# Substitutions in an antibody Fv against the PICALM ENTH domain

The starting design is an antibody Fv that lies across several helices and an adjoining loop in the ENTH domain of human phosphatidylinositol-binding clathrin assembly protein (PICALM). Every structure and outcome here is computed, and none comes from a binding measurement.

Target sequence: QHSVTGSAVSKTVCKATTHEIMGPKKKHLDYLIQCTNEMNVNIPQLADSLFERTTNSSWVVVFKSLITTHHLMVYGNERFIQYLASRNTLFNLSNFLDKSGLQGYDMSTFIRRYSRYLNEKAVSYRQVAFDF

Starting design: VH: QITLKESGPTLVKPTQTLTLTCTVSGFSLTSYYVNWIRQPPGKALEWLGVIDGGGRTNYNAAFMSRLTITKDNSKNQVVLTMNNMDPVDTATYYCARLVMQPPSIYLDYWGQGTLVTVSS VL: DIQMTQSPSSLSASVGDRVTITCKASQDYYQFLAWYQQKPGKAPKLLIYDISKRYTGVPDRFSGSGYGTDFTFTISSLQPEDIATYFCQQLTPLLQTFGQGTKLEIK

Structure prediction before any mutation:
């Protein structure tokens, strides 16, 4: 019932996208989902925090940021996917490569494909919404 | 037409090394991961490890001291080597294909399995 | 790292019954979760992936759901051919663990 600060949102994005080789903790995902439902939360700023995490050189951080973004597209308030769909470009990861991480080469391939999937999902959402 | 088939000895003595070969058809080992999974009689499945498209491996910590997975992409073969076999290692051994296609990760095709009995 | 505890270990039900099997994860991380059917003497077959998506050719009486650490597999109307053991599986990019299985029998 009280406002959620931009620093609390950004901190939670970082906690969901750590270097720990596991998926994001569900408590952080649930908090971010709730944030998308708060009228006072800056959706563009949340999205930018997630995009900033994808500039990390570690495949683990980038992978977890893509998972978090995808999870919010599916389970978050529709305002979130509407914002993502309004952008010209969502992710620019077509050349992502982490040579140094455990399984970095193959996970870099997964990341490049996953970013393309998310870009296409946002485009597909816009096209369906336009056609109604 | 996607198949995996396990082959190798069905009887191994304690302390010996087990070598099993998974021969695949209908897909490239450079594009898909192959897992080894075993099932002791009447018990749960146990994941042993995986080899990725580039030949890198990840093993279950419980087995990593005794376990090596290798492959030969040109022969369509993935090889499991397990040292110092013990009667508790008696199990049906499966190889299985892991699909890593975002947003999804799952095992879609399994071999028929081969029972390996460890006894004197 | 993540253990999957499956319940019940066995159950009996009649044709037409709704059957529910659960898996509980030991830690609350995002997971790629799957369900498999294994008939005696045969390899497992994939039924459900990504918690709730049916694999190609799987009848719609099979479904999955889940939240947090609790995941549910449901057969909406049990058929005679559904006699099998059912396993859940969690996957992370580097680790995989299976539930201990549920043996389903028909009365």
């Amino acid at each position: 019932q009280h406002s959620v600060t931009g620093s609390a949102v950004s901190k939670t994005v970082c906690k969901a996208t750590t270097h720990e080789i596991m998926g994001p903790k569900k408590k952080h995902l649930d908090y971010l989902i709730q944030c998308t439902n708060e009228m006072n939360v800056n959706i563009p700023q949340l999205a930018d925090s997630l995009f900033e995490r994808t500039t990390n050189s570690s495949w683990v951080v980038v992978f977890k940021s893509l998972i978090t973004t995808h999870h919010l597209m599916v389970y978050g308030n529709e305002r979130f996917i509407q914002y993502l769909a309004s952008r010209n470009t969502l992710f620019n990861l077509s050349n992502f490569l982490d040579k140094s991480g455990l399984q970095g080469y193959d996970m870099s391939t997964f990341i490049r494909r996953y970013s393309r999937y998310l870009n296409e999902k946002a485009v597909s959402y816009r096209q369906v919404a336009f056609d109604f | 037409q996607i198949t995996l088939k396990e082959s190798g000895p069905t009887l191994v003595k304690p302390t010996q090394t087990l070598t099993l070969t998974c021969t695949v058809s209908g897909f490239s080992l450079t594009s898909y991961y192959v897992n080894w999974i075993r099932q002791p009689p009447g018990k749960a499945l146990e994941w042993l490890g995986v080899i990725d498209g580039g030949g890198r491996t990840n093993y279950n910590a419980a087995f990593m001291s005794r376990l090596t997975i290798t492959k030969d992409n040109s022969k369509n073969q993935v090889v499991l080597t397990m040292n110092n076999m013990d009667p508790v290692d008696t199990a049906t051994y499966y190889c299985a294909r892991l699909v890593m296609q975002p947003p999804s990760i799952y095992l879609d095709y399994w071999g028929q399995g081969t029972l390996v009995t460890v006894s004197s | 790292d993540i253990q999957m505890t499956q319940s019940p270990s066995s159950l009996s039900a009649s044709v037409g019954d709704r059957v529910t099997i659960t898996c509980k994860a030991s830690q609350d991380y995002y997971q790629f979760l799957a369900w498999y059917q294994q008939k005696p003497g045969k390899a497992p077959k994939l039924l459900i992936y990504d918690i709730s998506k049916r694999y190609t050719g799987v009848p719609d009486r099979f479904s999955g759901s889940g939240y947090g650490t609790d995941f549910t597999f449901t057969i909406s109307s049990l058929q005679p051919e559904d006699i099998a053991t059912y396993f859940c599986q969690q996957l992370t990019p580097l680790l995989q663990t299976f539930g201990q299985g549920t043996k389903l029998e028909i009365k």

Numbering is sequential along each chain. Binder residues are labelled heavy or light, and unlabelled residues are the target's.

CDR-H3 sets heavy M100, P102, P103 and I105 against a largely aromatic surface made of the target's H70, F110, R113, Y114 and Y117. Beside it, heavy Y33, D52 and R56 surround the target's D106. CDR-L1 follows the target from E20 to K26, while CDR-L3 reaches F63 and M107. Each candidate is made from, and compared with, the template, meaning the best design so far.

## Heavy G54R + light F32Y

Heavy G54R + light F32Y is predicted to be neutral, so the template stays. The CDR-H2 glycine has no stable contact, whereas the arginine lies against Y105 and hydrogen-bonds to D106 through its backbone. In CDR-L1, tyrosine meets F63 as phenylalanine does, suggesting that either ring serves.

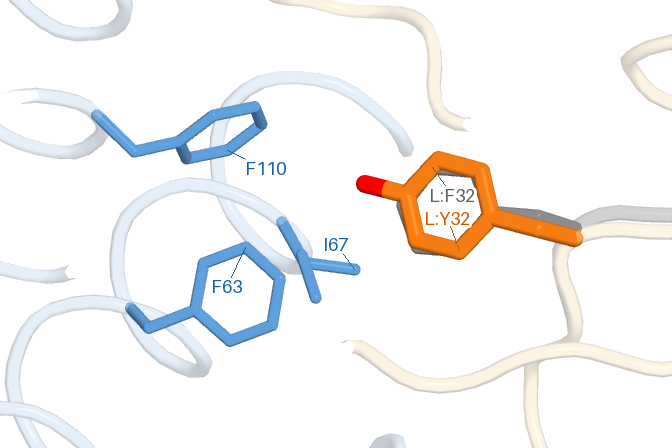
Light F32Y near F63, I67 and F110, with the old side chain gray, the new one orange and target residues blue. Here and below, any dashes link polar atoms that lie close in one sampled model; only those that persist from model to model count as bonds in the text.

## Heavy P102L + P103Y

Computed binding goes down sharply with heavy P102L + P103Y. In the template, these CDR-H3 prolines together cover H70, F110, R113, Y114 and Y117. The candidate cannot be placed reliably, so its contacts are unknown. Proline restrains a loop and stacks well on aromatic rings, and larger, more flexible residues may spoil that fit.

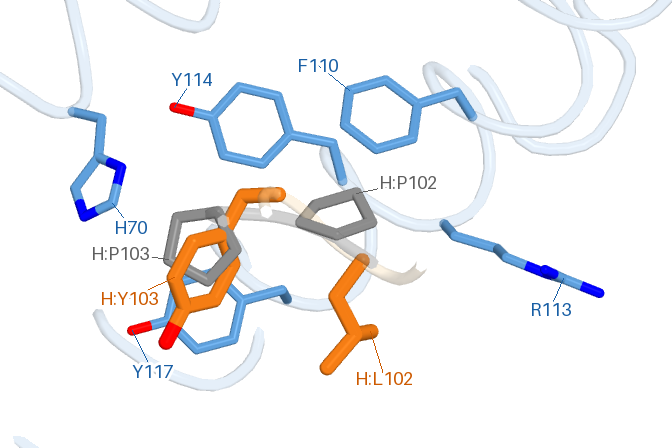
Heavy P102L + P103Y with the target's H70, F110, R113, Y114 and Y117.

## Heavy R56L + P103F

Heavy R56L + P103F is predicted to be strongly deleterious, again without a trustworthy pose. Leucine cannot keep the salt bridge from heavy R56 to D106, and phenylalanine is much bulkier than the proline that meets H70, Y114 and Y117. Either change could be responsible.

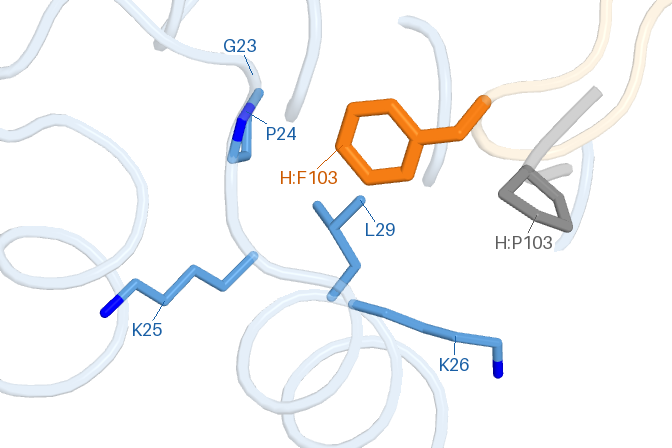
Heavy P103F near the target's G23 to K26 and L29, with the old binder overlaid on the new pose.

## Heavy G53N + P103F + light Y29K + Y30I

These four substitutions are expected to hurt badly, and the resulting pose is uncertain. Heavy G53 has no regular partner to lose, but light Y29 hydrogen-bonds to E20 and light Y30 rests on G23, P24, L29 and I67. Removing both rings could be costly, although an aromatic residue in place of heavy P103 is now common to three large losses.

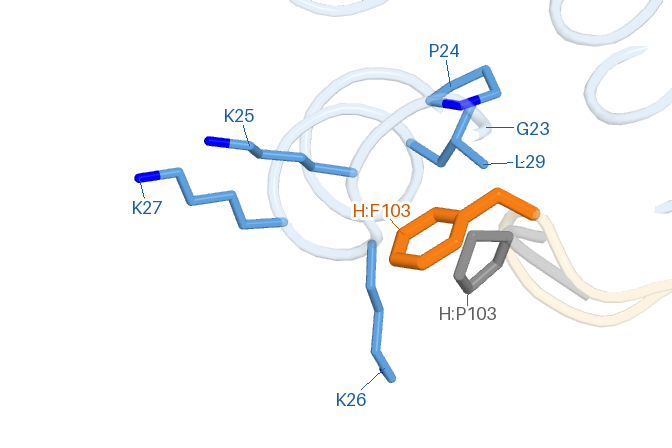
Heavy P103F beside the target's G23 to K27 and L29, with the old binder superposed on the new pose.

## Heavy G54S + V99E

Computed binding holds level with heavy G54S + V99E. The serine adds a hydrogen bond to D106, as does heavy G53, both through the main chain. Heavy position 99 in CDR-H3 makes no lasting contact as either valine or glutamate. The extra bonds bring no evident net gain, and the template is unchanged.

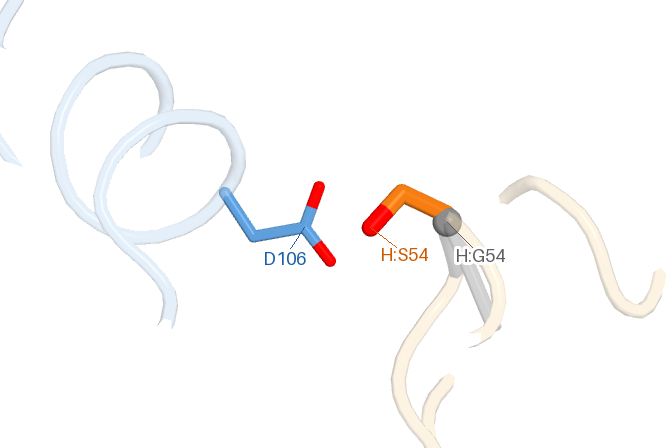
Heavy G54S beside the target's D106.

## Heavy M100I + Q101E + P102G + light L94I

This set is computed to be unfavorable. Heavy I100 keeps F110 and heavy E101 finds no partner, but heavy G102 only grazes the surface that proline covered. Light I94 trades I21 for W59 and M107. The pose shifts, and the backbone bond from light D28 to K26 disappears. A slacker CDR-H3 is a plausible cause, though the glycine is not tested alone.

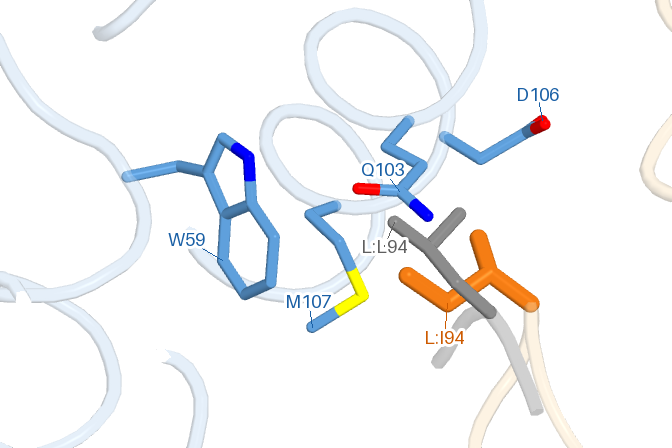
Light L94I among the target's W59, Q103, D106 and M107, with the old binder overlaid on the new pose.

## Heavy G54S + Q101E + light I51T + Q96S

Together these are predicted to be neutral and are not kept. Heavy position 101 goes from brushing F110 to brushing R113, and the other three sites lack stable contacts before and after. The Fv shifts, gaining a hydrogen bond from heavy Y33 to D106 and losing that from light D28 to K26, so gains and losses may cancel.

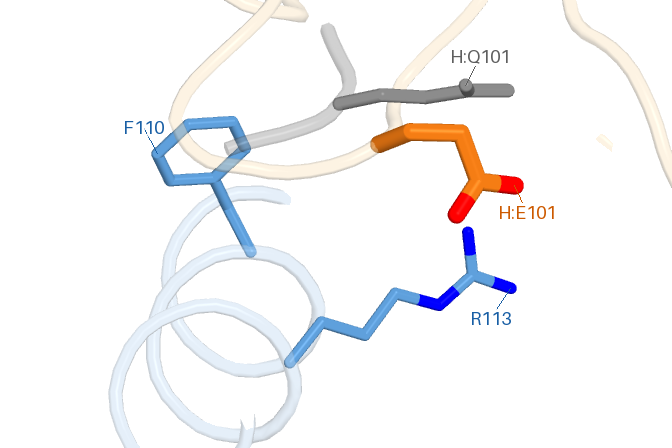
Heavy Q101E with the target's F110 and R113.

## Heavy Y33I

Heavy Y33I is predicted to be beneficial, and this candidate becomes the template. Both side chains at this CDR-H1 position touch D106, and light L94 now also reaches W59. The contacts explain little, but a smaller residue may let the neighboring loops settle more comfortably.

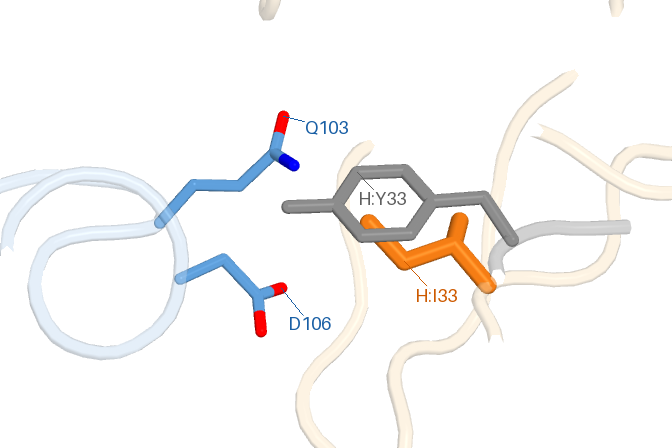
Heavy Y33I near the target's Q103 and D106.

## Heavy R56V + light Y29Q

Heavy R56V + light Y29Q sends computed binding far down. Valine touches L102 where arginine lay on Y105. Glutamine stays by M22 and bonds to the K25 backbone, but lacks tyrosine's hydrogen bond to E20. Heavy P103 also loses Y114. The tyrosine's broad ring and long reach probably suit this loop better, though the valine may share the blame.

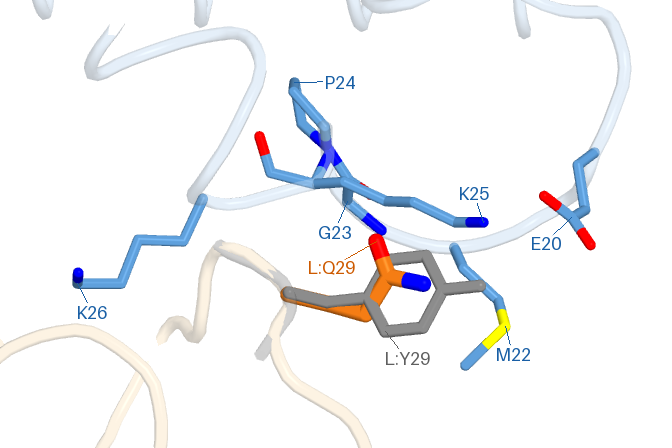
Light Y29Q alongside the target's E20 and M22 to K26.

## Heavy D52L + R56G + Q101E + I105V

This combination is expected to help, and all four substitutions enter the template. Heavy D52 holds a negative charge close to D106, and leucine keeps the contact without the repulsion. Heavy G56 gives up arginine's contact with Y105, but its backbone and that of heavy G54 now bond to D106. Heavy E101 and heavy V105 only skim the target, so a better setting for D106 is the likeliest explanation, although no substitution is isolated.

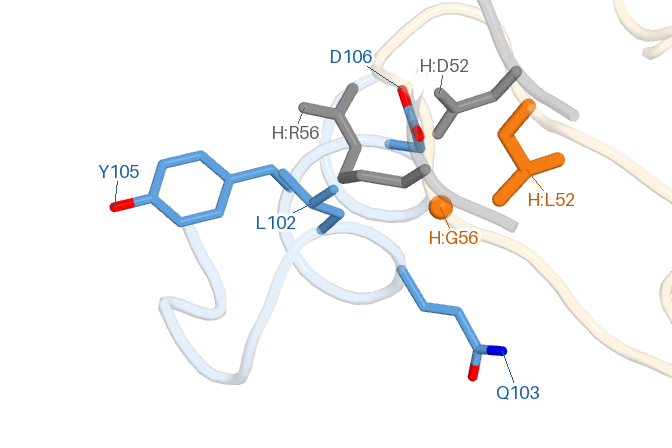
Heavy D52L + R56G with the target's L102, Q103, Y105 and D106.

## Heavy G53Y + M100Y + E101W + P102L

Computed binding is about the same with these four, and the template stands. Heavy Y53 and heavy W101 turn glancing contacts into packing on R113, while heavy Y100 keeps F110 but loses M107. Heavy L102 meets F63, F110 and Y114, and light Y67 lets go of H71. Since heavy P102L is tolerated in this setting, suspicion for its earlier loss falls more on heavy P103Y.

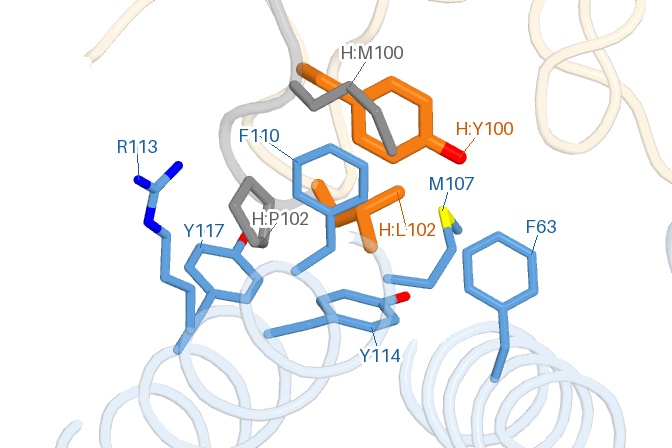
Heavy M100Y + P102L with the target's F63, M107, F110, R113, Y114 and Y117.

## Heavy I33G + G54R

Heavy I33G + G54R is computed to be slightly favorable, and both are carried forward. The isoleucine no longer has a stable contact to lose. Arginine retains the backbone bond to D106 and adds packing on Y105 and D106, while heavy G53 gains its own bond to D106. Positive charge should suit this spot, but heavy G54R was earlier part of a neutral pair, so any benefit may depend on its neighbors.

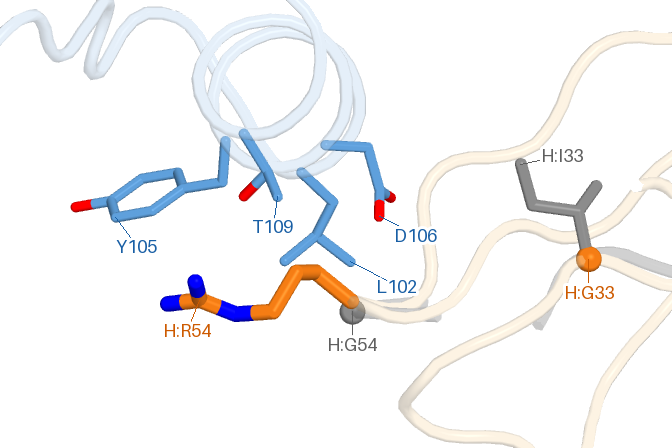
Heavy I33G + G54R with the target's L102, Y105, D106 and T109.

## Light P93L

Light P93L is predicted to be neutral and is not adopted. In CDR-L3, proline touches only F63, whereas leucine also reaches I21, M22, G23, W59 and K64. There appears to be room for a larger hydrophobic side chain, but the contacts do not explain why filling it earns nothing.

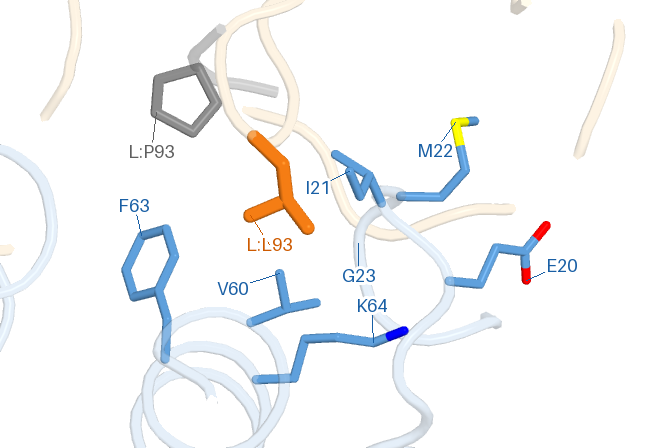
Light P93L among the target's E20 to G23, V60, F63 and K64.

## Heavy G53L + light T92Q

Heavy G53L + light T92Q is expected neither to help nor to hurt. Leucine preserves glycine's bond to D106, which uses only the backbone. Light T92 scarcely reaches F63, while glutamine meets M22 and bonds to the G23 backbone. Light Y30 loses its packing on G23 and P24, perhaps offsetting that gain.

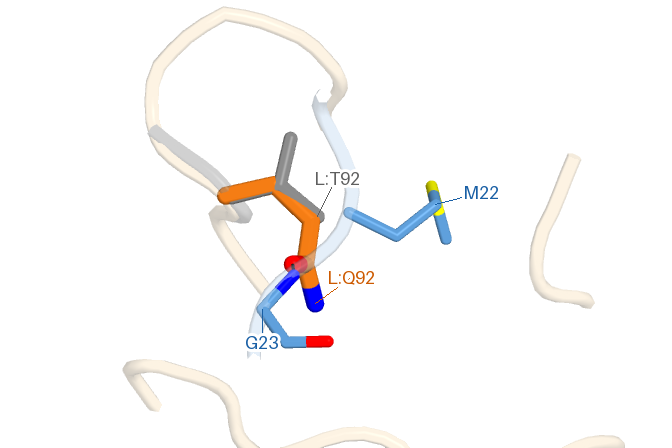
Light T92Q next to the target's M22 and G23.

## Heavy G55R + E101Q

With heavy G55R + E101Q, computed binding hardly moves. Arginine loses glycine's backbone bond to D106 and only brushes that residue and L102. Heavy position 101 stays marginal, which suggests that its negative charge matters little. Neither substitution is kept.

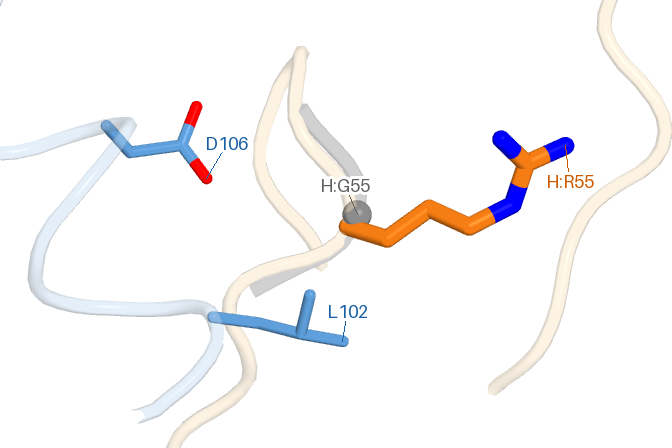
Heavy G55R near the target's L102 and D106.

## Heavy L52N + R54G + M100L + V105I

This group is predicted to be deleterious. Heavy N52 still touches D106, but heavy G54 lacks the packing on Y105, and heavy G53 and heavy G55 lose their bonds to D106. Heavy L100 and heavy I105 both meet F110, though methionine's contacts with M107 and R113 are gone. A new salt bridge from heavy E101 to R113 does not compensate. A looser hold on D106, the missing methionine or both could account for the loss.

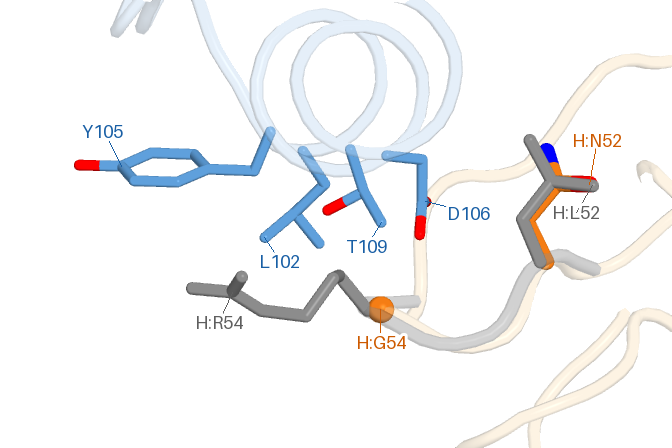
Heavy L52N + R54G with the target's L102, Y105, D106 and T109.

## Heavy G53N + P102Y

Heavy G53N + P102Y is computed to be very unfavorable. Asparagine keeps the backbone bond to D106. Tyrosine retains F110 and hydrogen-bonds to Y114 but loses R113, while heavy P103 leaves H70 and light F32 leaves F63. Heavy position 53 has accepted larger residues, so a ring wedging the CDR-H3 tip out of place seems likelier, although the asparagine cannot be cleared.

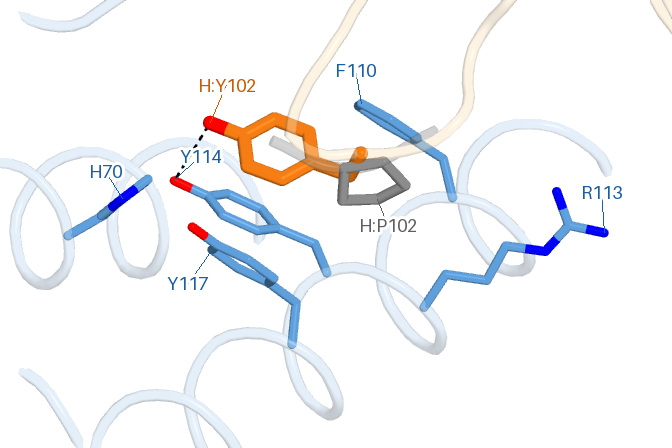
Heavy P102Y with the target's H70, F110, R113, Y114 and Y117.

## Heavy Y33G + D52L + G54R + R56G + Q101E + I105V

The best design overall is the template left by heavy I33G + G54R. It differs from the start by these six heavy substitutions, and its predicted binding is far better.

Final design: VH: QITLKESGPTLVKPTQTLTLTCTVSGFSLTSYGVNWIRQPPGKALEWLGVILGRGGTNYNAAFMSRLTITKDNSKNQVVLTMNNMDPVDTATYYCARLVMEPPSVYLDYWGQGTLVTVSS VL: DIQMTQSPSSLSASVGDRVTITCKASQDYYQFLAWYQQKPGKAPKLLIYDISKRYTGVPDRFSGSGYGTDFTFTISSLQPEDIATYFCQQLTPLLQTFGQGTKLEIK

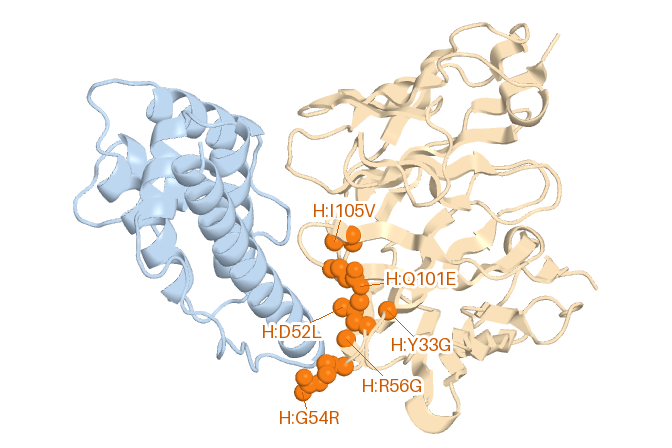
The whole final complex, with the target pale blue, the binder pale orange and side chains that differ from the start as orange spheres.

## What the target wants from a binder

Around D106, the predictions favor a glycine-rich CDR-H2 that offers backbone hydrogen bonds from heavy positions 53 to 56. The preferred combination has leucine rather than an acid at heavy 52, arginine at heavy 54 against Y105, and something smaller than tyrosine at heavy 33.

On the aromatic surface of F110, Y114 and Y117, they favor nonpolar residues of modest size: heavy M100, P102, P103 and V105. Every candidate with an aromatic residue at heavy 102 or 103 fares far worse, and the one with glycine at heavy 102 also loses ground. These are best avoided, though each comes with other substitutions.

On the light chain, they favor keeping light Y29 and light Y30 against the target's E20 to K25 loop, along with the backbone bond from light D28 to K26 and a ring at light 32 facing F63. Larger side chains at heavy 53 and light 92 or 93 can add contacts without raising predicted binding, so extra bulk alone is not worth pursuing.